# Substitutions in a nanobody designed against ribosome-binding factor A

The target is bacterial ribosome-binding factor A: MRSYKRTDRIASLIKQAMSEIFLYEVHDPKIQAAIVSHVIVTPDIGLARIYVRTMLHADEEQRLALLEELANHKGFLRAAMAKKINLMRAPRLEFYFDDFQDEVARIDELLAKLNAPDGFHND

The starting binder is a nanobody: QVQLQESGGGLVQPGGSLRLSCAASGSVSRIVVMGWYRQPPGKQREWVATISRGGSADYADSVKGRFAISRDNAKNTVYLQMNDLKPEDTAVYYCNAQLGRGPSWGQGTQVTVSS

Computed backbone of the complex, before any changes:
Amino acid sequence: MRSYKRTDRIASLIKQAMSEIFLYEVHDPKIQAAIVSHVIVTPDIGLARIYVRTMLHADEEQRLALLEELANHKGFLRAAMAKKINLMRAPRLEFYFDDFQDEVARIDELLAKLNAPDGFHND
Amino acid sequence: QVQLQESGGGLVQPGGSLRLSCAASGSVSRIVVMGWYRQPPGKQREWVATISRGGSADYADSVKGRFAISRDNAKNTVYLQMNDLKPEDTAVYYCNAQLGRGPSWGQGTQVTVSS
Repeated sequence: MRSYKRTDRIASLIKQAMSEIFLYEVHDPKIQAAIVSHVIVTPDIGLARIYVRTMLHADEEQRLALLEELANHKGFLRAAMAKKINLMRAPRLEFYFDDFQDEVARIDELLAKLNAPDGFHND
Repeated sequence: QVQLQESGGGLVQPGGSLRLSCAASGSVSRIVVMGWYRQPPGKQREWVATISRGGSADYADSVKGRFAISRDNAKNTVYLQMNDLKPEDTAVYYCNAQLGRGPSWGQGTQVTVSS
């Protein structure tokens, strides 16, 4: 199939550009250790949601610190990204932590509780 | 889970000012970025301004120079000072908090700019 949404193509370009920027263009160790998991771009190309994780396990405080540093560098990151992918008007960036592995573990815990006679909780 | 409550909306004449407030409660230590979006009548919700916990602010082009966002981290409250208001600023204004996984939204406060 050759039908390819413009937003999906732009999301792939942003993912690649941001990964390079994190590794080579930022002088913050927390950001340099971050990995871009995926990017979602809104239909009007006005917003890119960038999901990140770390190479090693991070507790909640470390995850929040990473997102705070990304937010503080957002202007630089947006400008560097726009330059790499040659967009006339770069989307605004939002950063989120990709907690897919934590979500899988939480589902496993909930399933274990459902199978236990006296351990079930309605959380 | 975070609850957000907006206040400060109302009716104002063109050129006037309003100050919106958004108080966050619940798991507030997880809030990284707070901000404001708005939904004009018959239009899609659009971004207005955001501010990081460290105070780094960003604005939509349409409000830059007229609106100022600030936050009080001790009160977990974000403010939007809106000056030189125009009829096109008429919208429901929504508070937004980014919690690392995704956004949380307030109920909205109506701002109407009309003679």

Residues are numbered sequentially along each chain, with no antibody numbering scheme. The site combines a helical face of the target (Glu60 to Lys74) with a strand and adjoining loop (Arg92 to Asp99). The binder's CDR1 and CDR2 loops meet the helical face, while CDR3 and the framework meet the strand. All structures and binding outcomes here are computational estimates, and none has been measured.

## Step 1: p.Ser52Leu + p.Arg53Tyr

In CDR2, Ser52 hydrogen-bonds to target Asn72, and Arg53 rests against target Glu68. For this binder, the pair is predicted to be about neutral, and it is set aside. The pose shifts: Leu52 packs against target Ala71 and Asn72, while Tyr53 only grazes Glu68. Gains and losses may cancel.

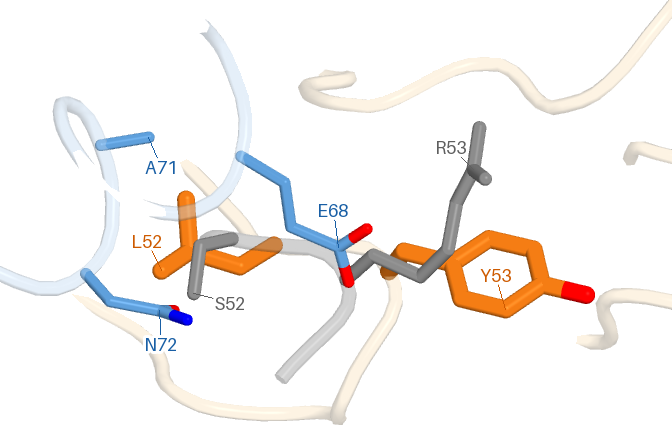
p.Ser52Leu + p.Arg53Tyr near target Glu68, Ala71 and Asn72, with old side chains gray, new ones orange and target residues blue. Each close-up shows one of several predicted models, with close polar atoms joined by dashes; the discussion ignores those that don't recur across predictions.

## Step 2: p.Arg101Gln

Arg101 in CDR3 forms a salt bridge with target Asp99. After the substitution, predicted affinity holds, and arginine stays. Glutamine packs against and hydrogen-bonds to Asp99, suggesting that the positive charge is dispensable.

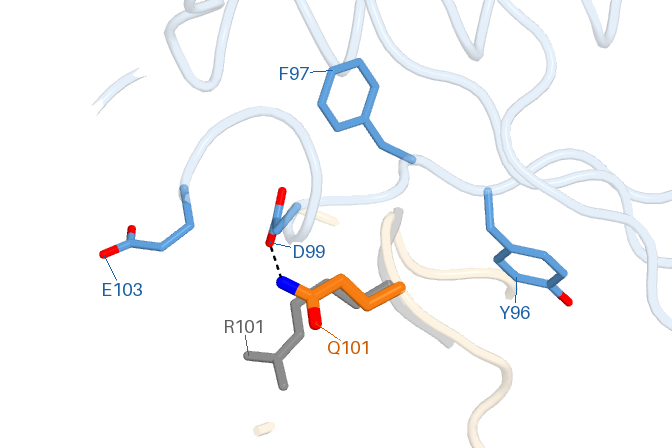
p.Arg101Gln with target Tyr96, Phe97, Asp99 and Glu103.

## Step 3: p.Val32Leu

Val32 in CDR1 sits against target Leu67 and Glu68. This variant is predicted to bind far more weakly than the best design so far and is dropped. No reliable pose emerges, so its contacts are unknown. The longer leucine may not fit against the helix.

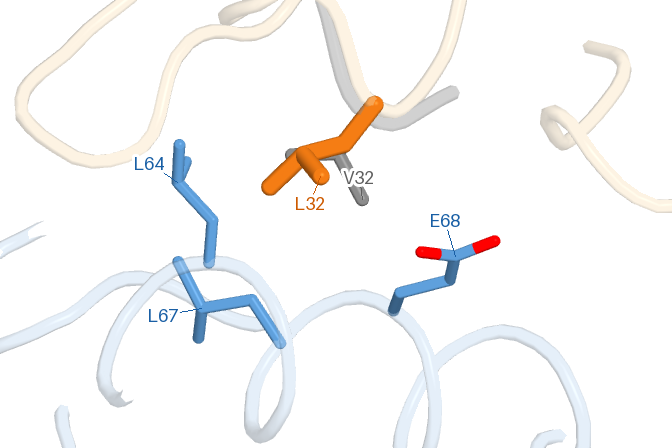
p.Val32Leu with target Leu64, Leu67 and Glu68.

## Step 4: p.Arg30Phe + p.Gly100His

Arg30 in CDR1 salt-bridges to target Glu60, and Gly100 in CDR3 makes a backbone-to-backbone hydrogen bond with target Phe97. With both replaced, the modelled binder holds the target about as before, and neither change is kept. Phe30 packs against Glu60, and His100 hydrogen-bonds to it, perhaps offsetting the lost salt bridge.

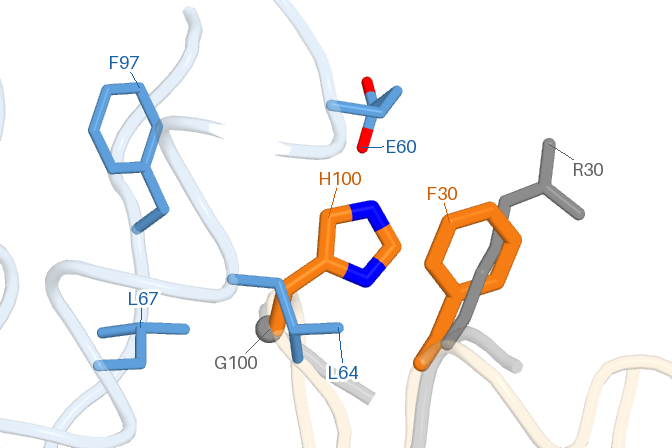
p.Arg30Phe + p.Gly100His with target Glu60, Leu64, Leu67 and Phe97.

## Step 5: p.Ser52Thr

Binder Ser52 hydrogen-bonds to target Asn72. For this binder, threonine is predicted to help binding, and it is carried forward. Thr52 packs against target Ala71 instead, and binder Asp58 gains a salt bridge with target Lys74. Threonine probably adds nonpolar contact while staying compact. Leucine also reached Ala71, but its effect was never separated from that of p.Arg53Tyr.

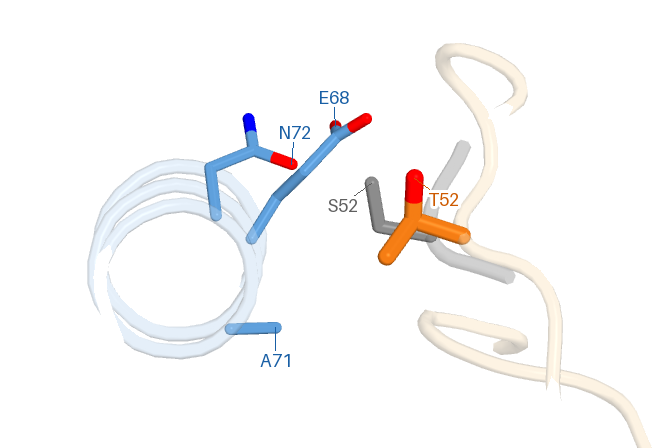
p.Ser52Thr with target Glu68, Ala71 and Asn72.

## Step 6: p.Ser56Val

Ser56 in CDR2 only brushes target Asn72. Predicted affinity is little changed by the substitution, so serine remains. Valine makes equally little contact, suggesting a peripheral position.

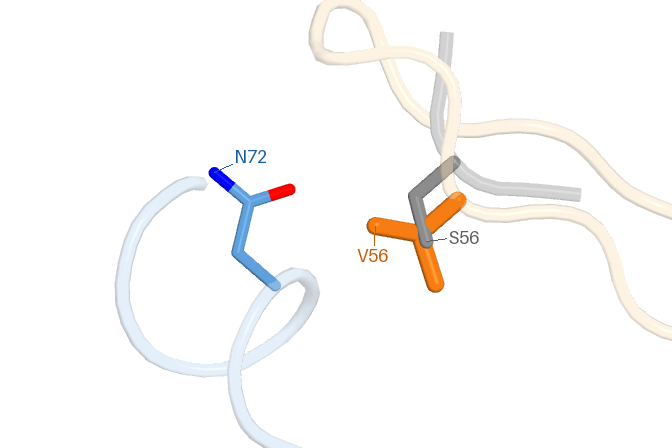
p.Ser56Val beside target Asn72.

## Step 7: p.Gly100Asp + p.Pro103Arg

In CDR3, Gly100 bonds to the backbone of target Phe97, and Pro103 lies against target Tyr96. This variant is expected to bind about as strongly as the best design so far and is not kept. Asp100 and Arg103 form salt bridges with target Arg63 and Glu94, respectively. However, binder Arg101 now lies near the like-charged Arg63, which may offset them.

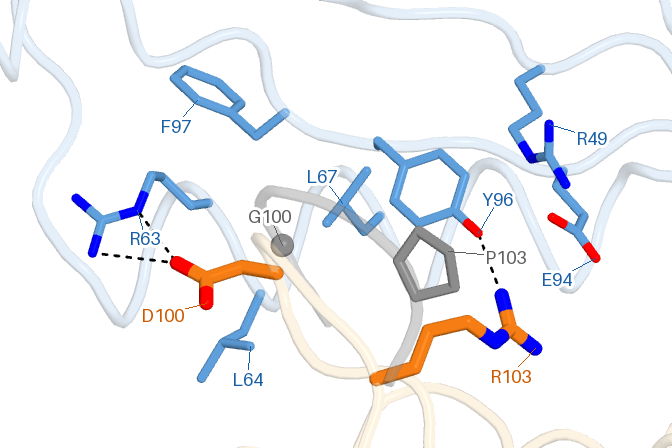
p.Gly100Asp + p.Pro103Arg with target Arg63, Leu64, Glu94, Tyr96 and Phe97.

## Step 8: p.Arg101Lys

Binder Arg101 currently rests against target Asp99. With lysine in place, modelled binding is much as before, and arginine is retained. Lysine makes the same contact, as befits a similarly long, positive side chain.

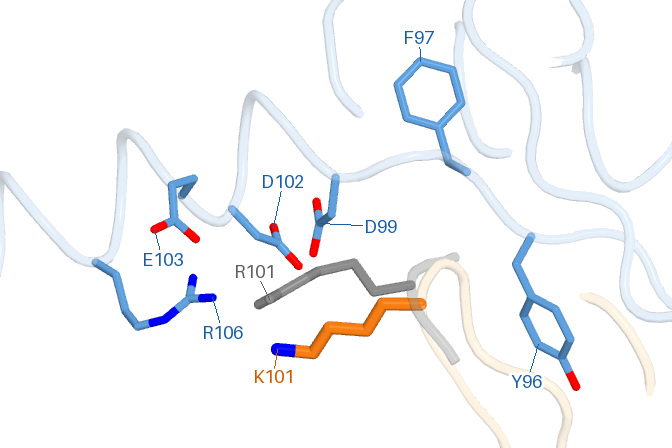
p.Arg101Lys with target Phe97, Asp99, Glu103 and Arg106.

## Step 9: p.Gly100Met

Binder Gly100 offers only its backbone bond to target Phe97. Methionine is predicted to help binding and joins the best design so far. It keeps that bond and packs against target Glu60, Arg63, Leu64, Leu67 and Phe97. Its flexible, nonpolar chain probably fills a partly hydrophobic space between helix and strand. The more polar histidine and aspartate brought no net gain, though each came with another substitution.

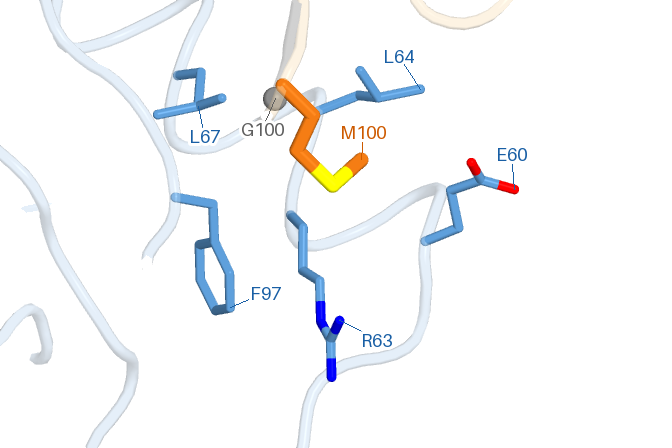
p.Gly100Met among target Glu60, Arg63, Leu64, Leu67 and Phe97.

## Step 10: p.Gln98Lys

Gln98 in CDR3 packs against target Glu94. As a result of this substitution, predicted affinity decreases, so glutamine stays. Lys98 forms a salt bridge with Glu94 and touches target Tyr96, but framework Tyr37 loses its hydrogen bond to target Arg92. The new ion pair may not repay that loss and the cost of shielding a charge from water.

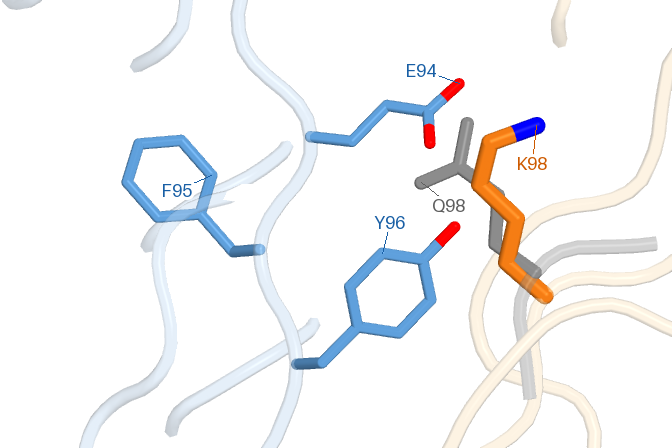
p.Gln98Lys with target Glu94, Phe95 and Tyr96.

## Step 11: p.Arg101Lys

In the Met100 background, binder Arg101 salt-bridges to target Asp99 and Glu103 but lies near the positive target Arg106. The lysine variant is predicted to bind about as strongly as the best design so far and is set aside. Lys101 merely skims target Tyr51, Tyr96 and Phe97, so those salt bridges seem to bring little net benefit.

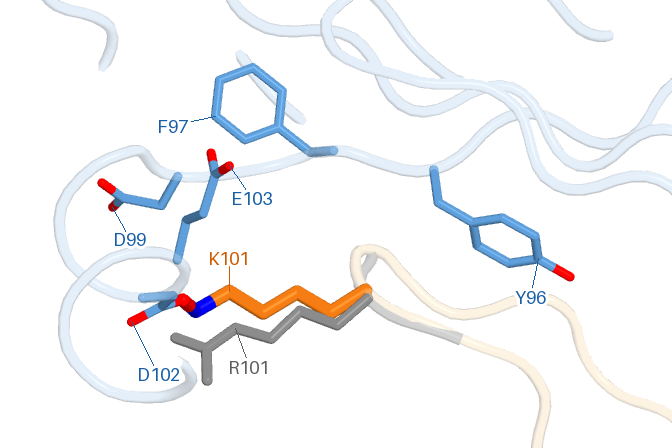
p.Arg101Lys with target Tyr96, Phe97, Asp99 and Glu103.

## Step 12: p.Arg101Tyr

Binder Arg101 has the same mix of attractive and repulsive neighbors. With tyrosine there, the binder is predicted to grip more tightly, and the change is kept. Tyr101 packs against target Phe97 and Asp99 and hydrogen-bonds to target Arg63. Since uncharged glutamine made little difference earlier, the ring's packing probably matters more than removing the charge.

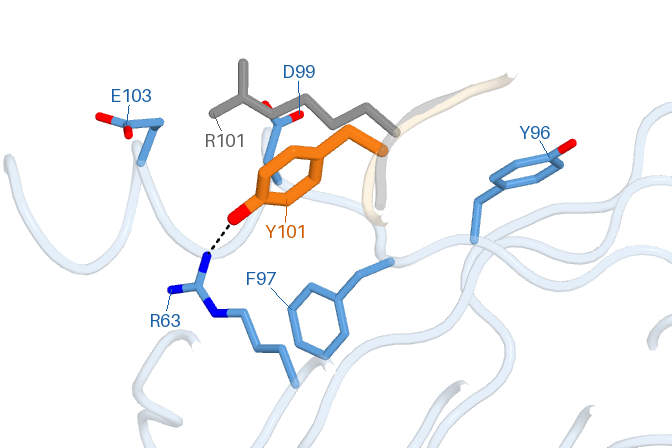
p.Arg101Tyr with target Arg63, Tyr96, Phe97 and Asp99.

## Step 13: p.Gly54Ala + p.Pro103Asp

Gly54 in CDR2 now has no consistent target contact, and Pro103 in CDR3 rests on target Tyr96. Together the substitutions are predicted to help binding, and both are carried forward. The pose shifts. Asp103 hydrogen-bonds to Tyr96 and salt-bridges to target Lys113, while Ala54 grazes target Asn72. Binder Gln98 also bonds to the backbone of target Phe95. Aspartate's contacts offer a plausible explanation, but neither substitution is tested alone.

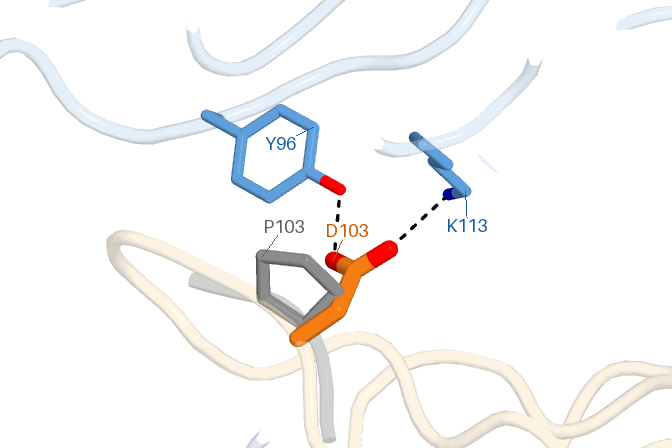
p.Pro103Asp with target Tyr96 and Lys113, with the old binder laid onto the new pose.

## Step 14: p.Tyr101Pro + p.Gly102Leu

In CDR3, Tyr101 packs against target Phe97, Asp98 and Asp99, while Gly102 just reaches target Tyr96. After both substitutions, predicted affinity falls sharply, and they are discarded. The pose shifts and neither new residue keeps a stable contact. Binder Met100 loses its backbone bond to Phe97, and Asp103 its bond to Tyr96. Either rigid proline or the loss of flexible glycine could distort the loop.

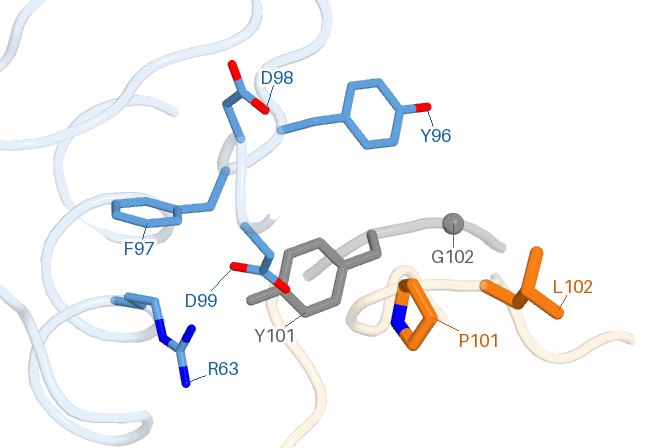
p.Tyr101Pro + p.Gly102Leu with target Tyr96, Phe97, Asp98 and Asp99.

## Step 15: p.Arg30Asp

Arg30 in CDR1 pairs with target Glu60. This variant is predicted to bind more weakly than the best design so far, so arginine stays. Asp30 puts a negative charge beside Glu60, and the CDR3 hydrogen bonds to target Phe95 and Tyr96 disappear. Repulsion is a likely cause, since uncharged phenylalanine was tolerated alongside p.Gly100His.

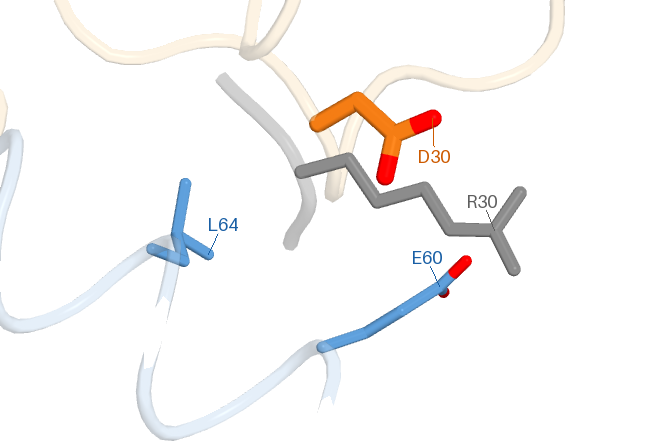
p.Arg30Asp with target Glu60 and Leu64.

## Step 16: p.Asp58Glu

Asp58 in CDR2 no longer has a persistent target contact. With glutamate there, modelled binding is about the same, and aspartate is retained. The longer side chain reaches target Lys74, but this salt bridge seems to add little, perhaps because water competes for both charges.

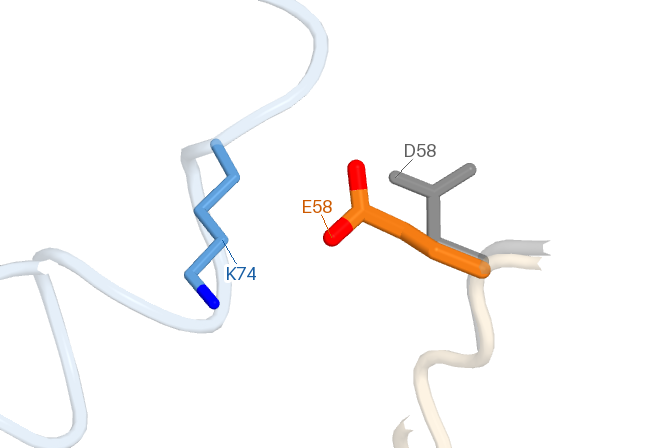
p.Asp58Glu beside target Lys74.

## What this target wants from a binder

The best design overall comes from step 13 and carries p.Ser52Thr + p.Gly54Ala + p.Gly100Met + p.Tyr101 in place of arginine + p.Pro103Asp. It has a confidently modelled interface and is predicted to bind far better than the starting nanobody.

Its sequence is: QVQLQESGGGLVQPGGSLRLSCAASGSVSRIVVMGWYRQPPGKQREWVATITRAGSADYADSVKGRFAISRDNAKNTVYLQMNDLKPEDTAVYYCNAQLMYGDSWGQGTQVTVSS

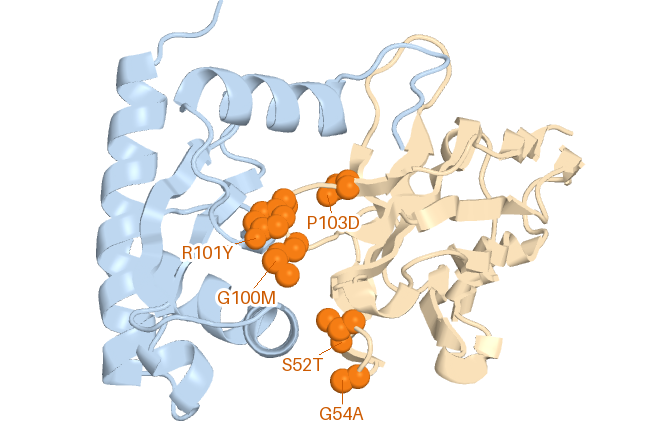
The final complex, with the target pale blue, the binder pale orange and side chains that differ from the start as orange spheres.

The predictions favor a CDR3 anchored to the target's strand and loop. Binder position 100 suits a flexible hydrophobic side chain that reaches target Leu64 and Leu67 while its backbone bonds to Phe97. Position 101 suits an aromatic ring against target Phe97 to Asp99. Neutral glutamine is preferred to lysine at 98, and aspartate at 103 complements target Tyr96 and Lys113, though its evidence is shared with Ala54.

Against the helical face, the predictions favor compact binder residues, Val32 and Thr52, with Arg30 and Arg53 meeting target Glu60 and Glu68. Framework Tyr37, Trp47 and Trp105 complete the interface around target Arg92, Glu94 and Lys113.

The predictions argue against leucine at binder position 32, a negative charge at 30, and proline at 101 combined with leucine at 102. They also warn against counting on a new salt bridge alone, as the clearest single-substitution gains come with added packing.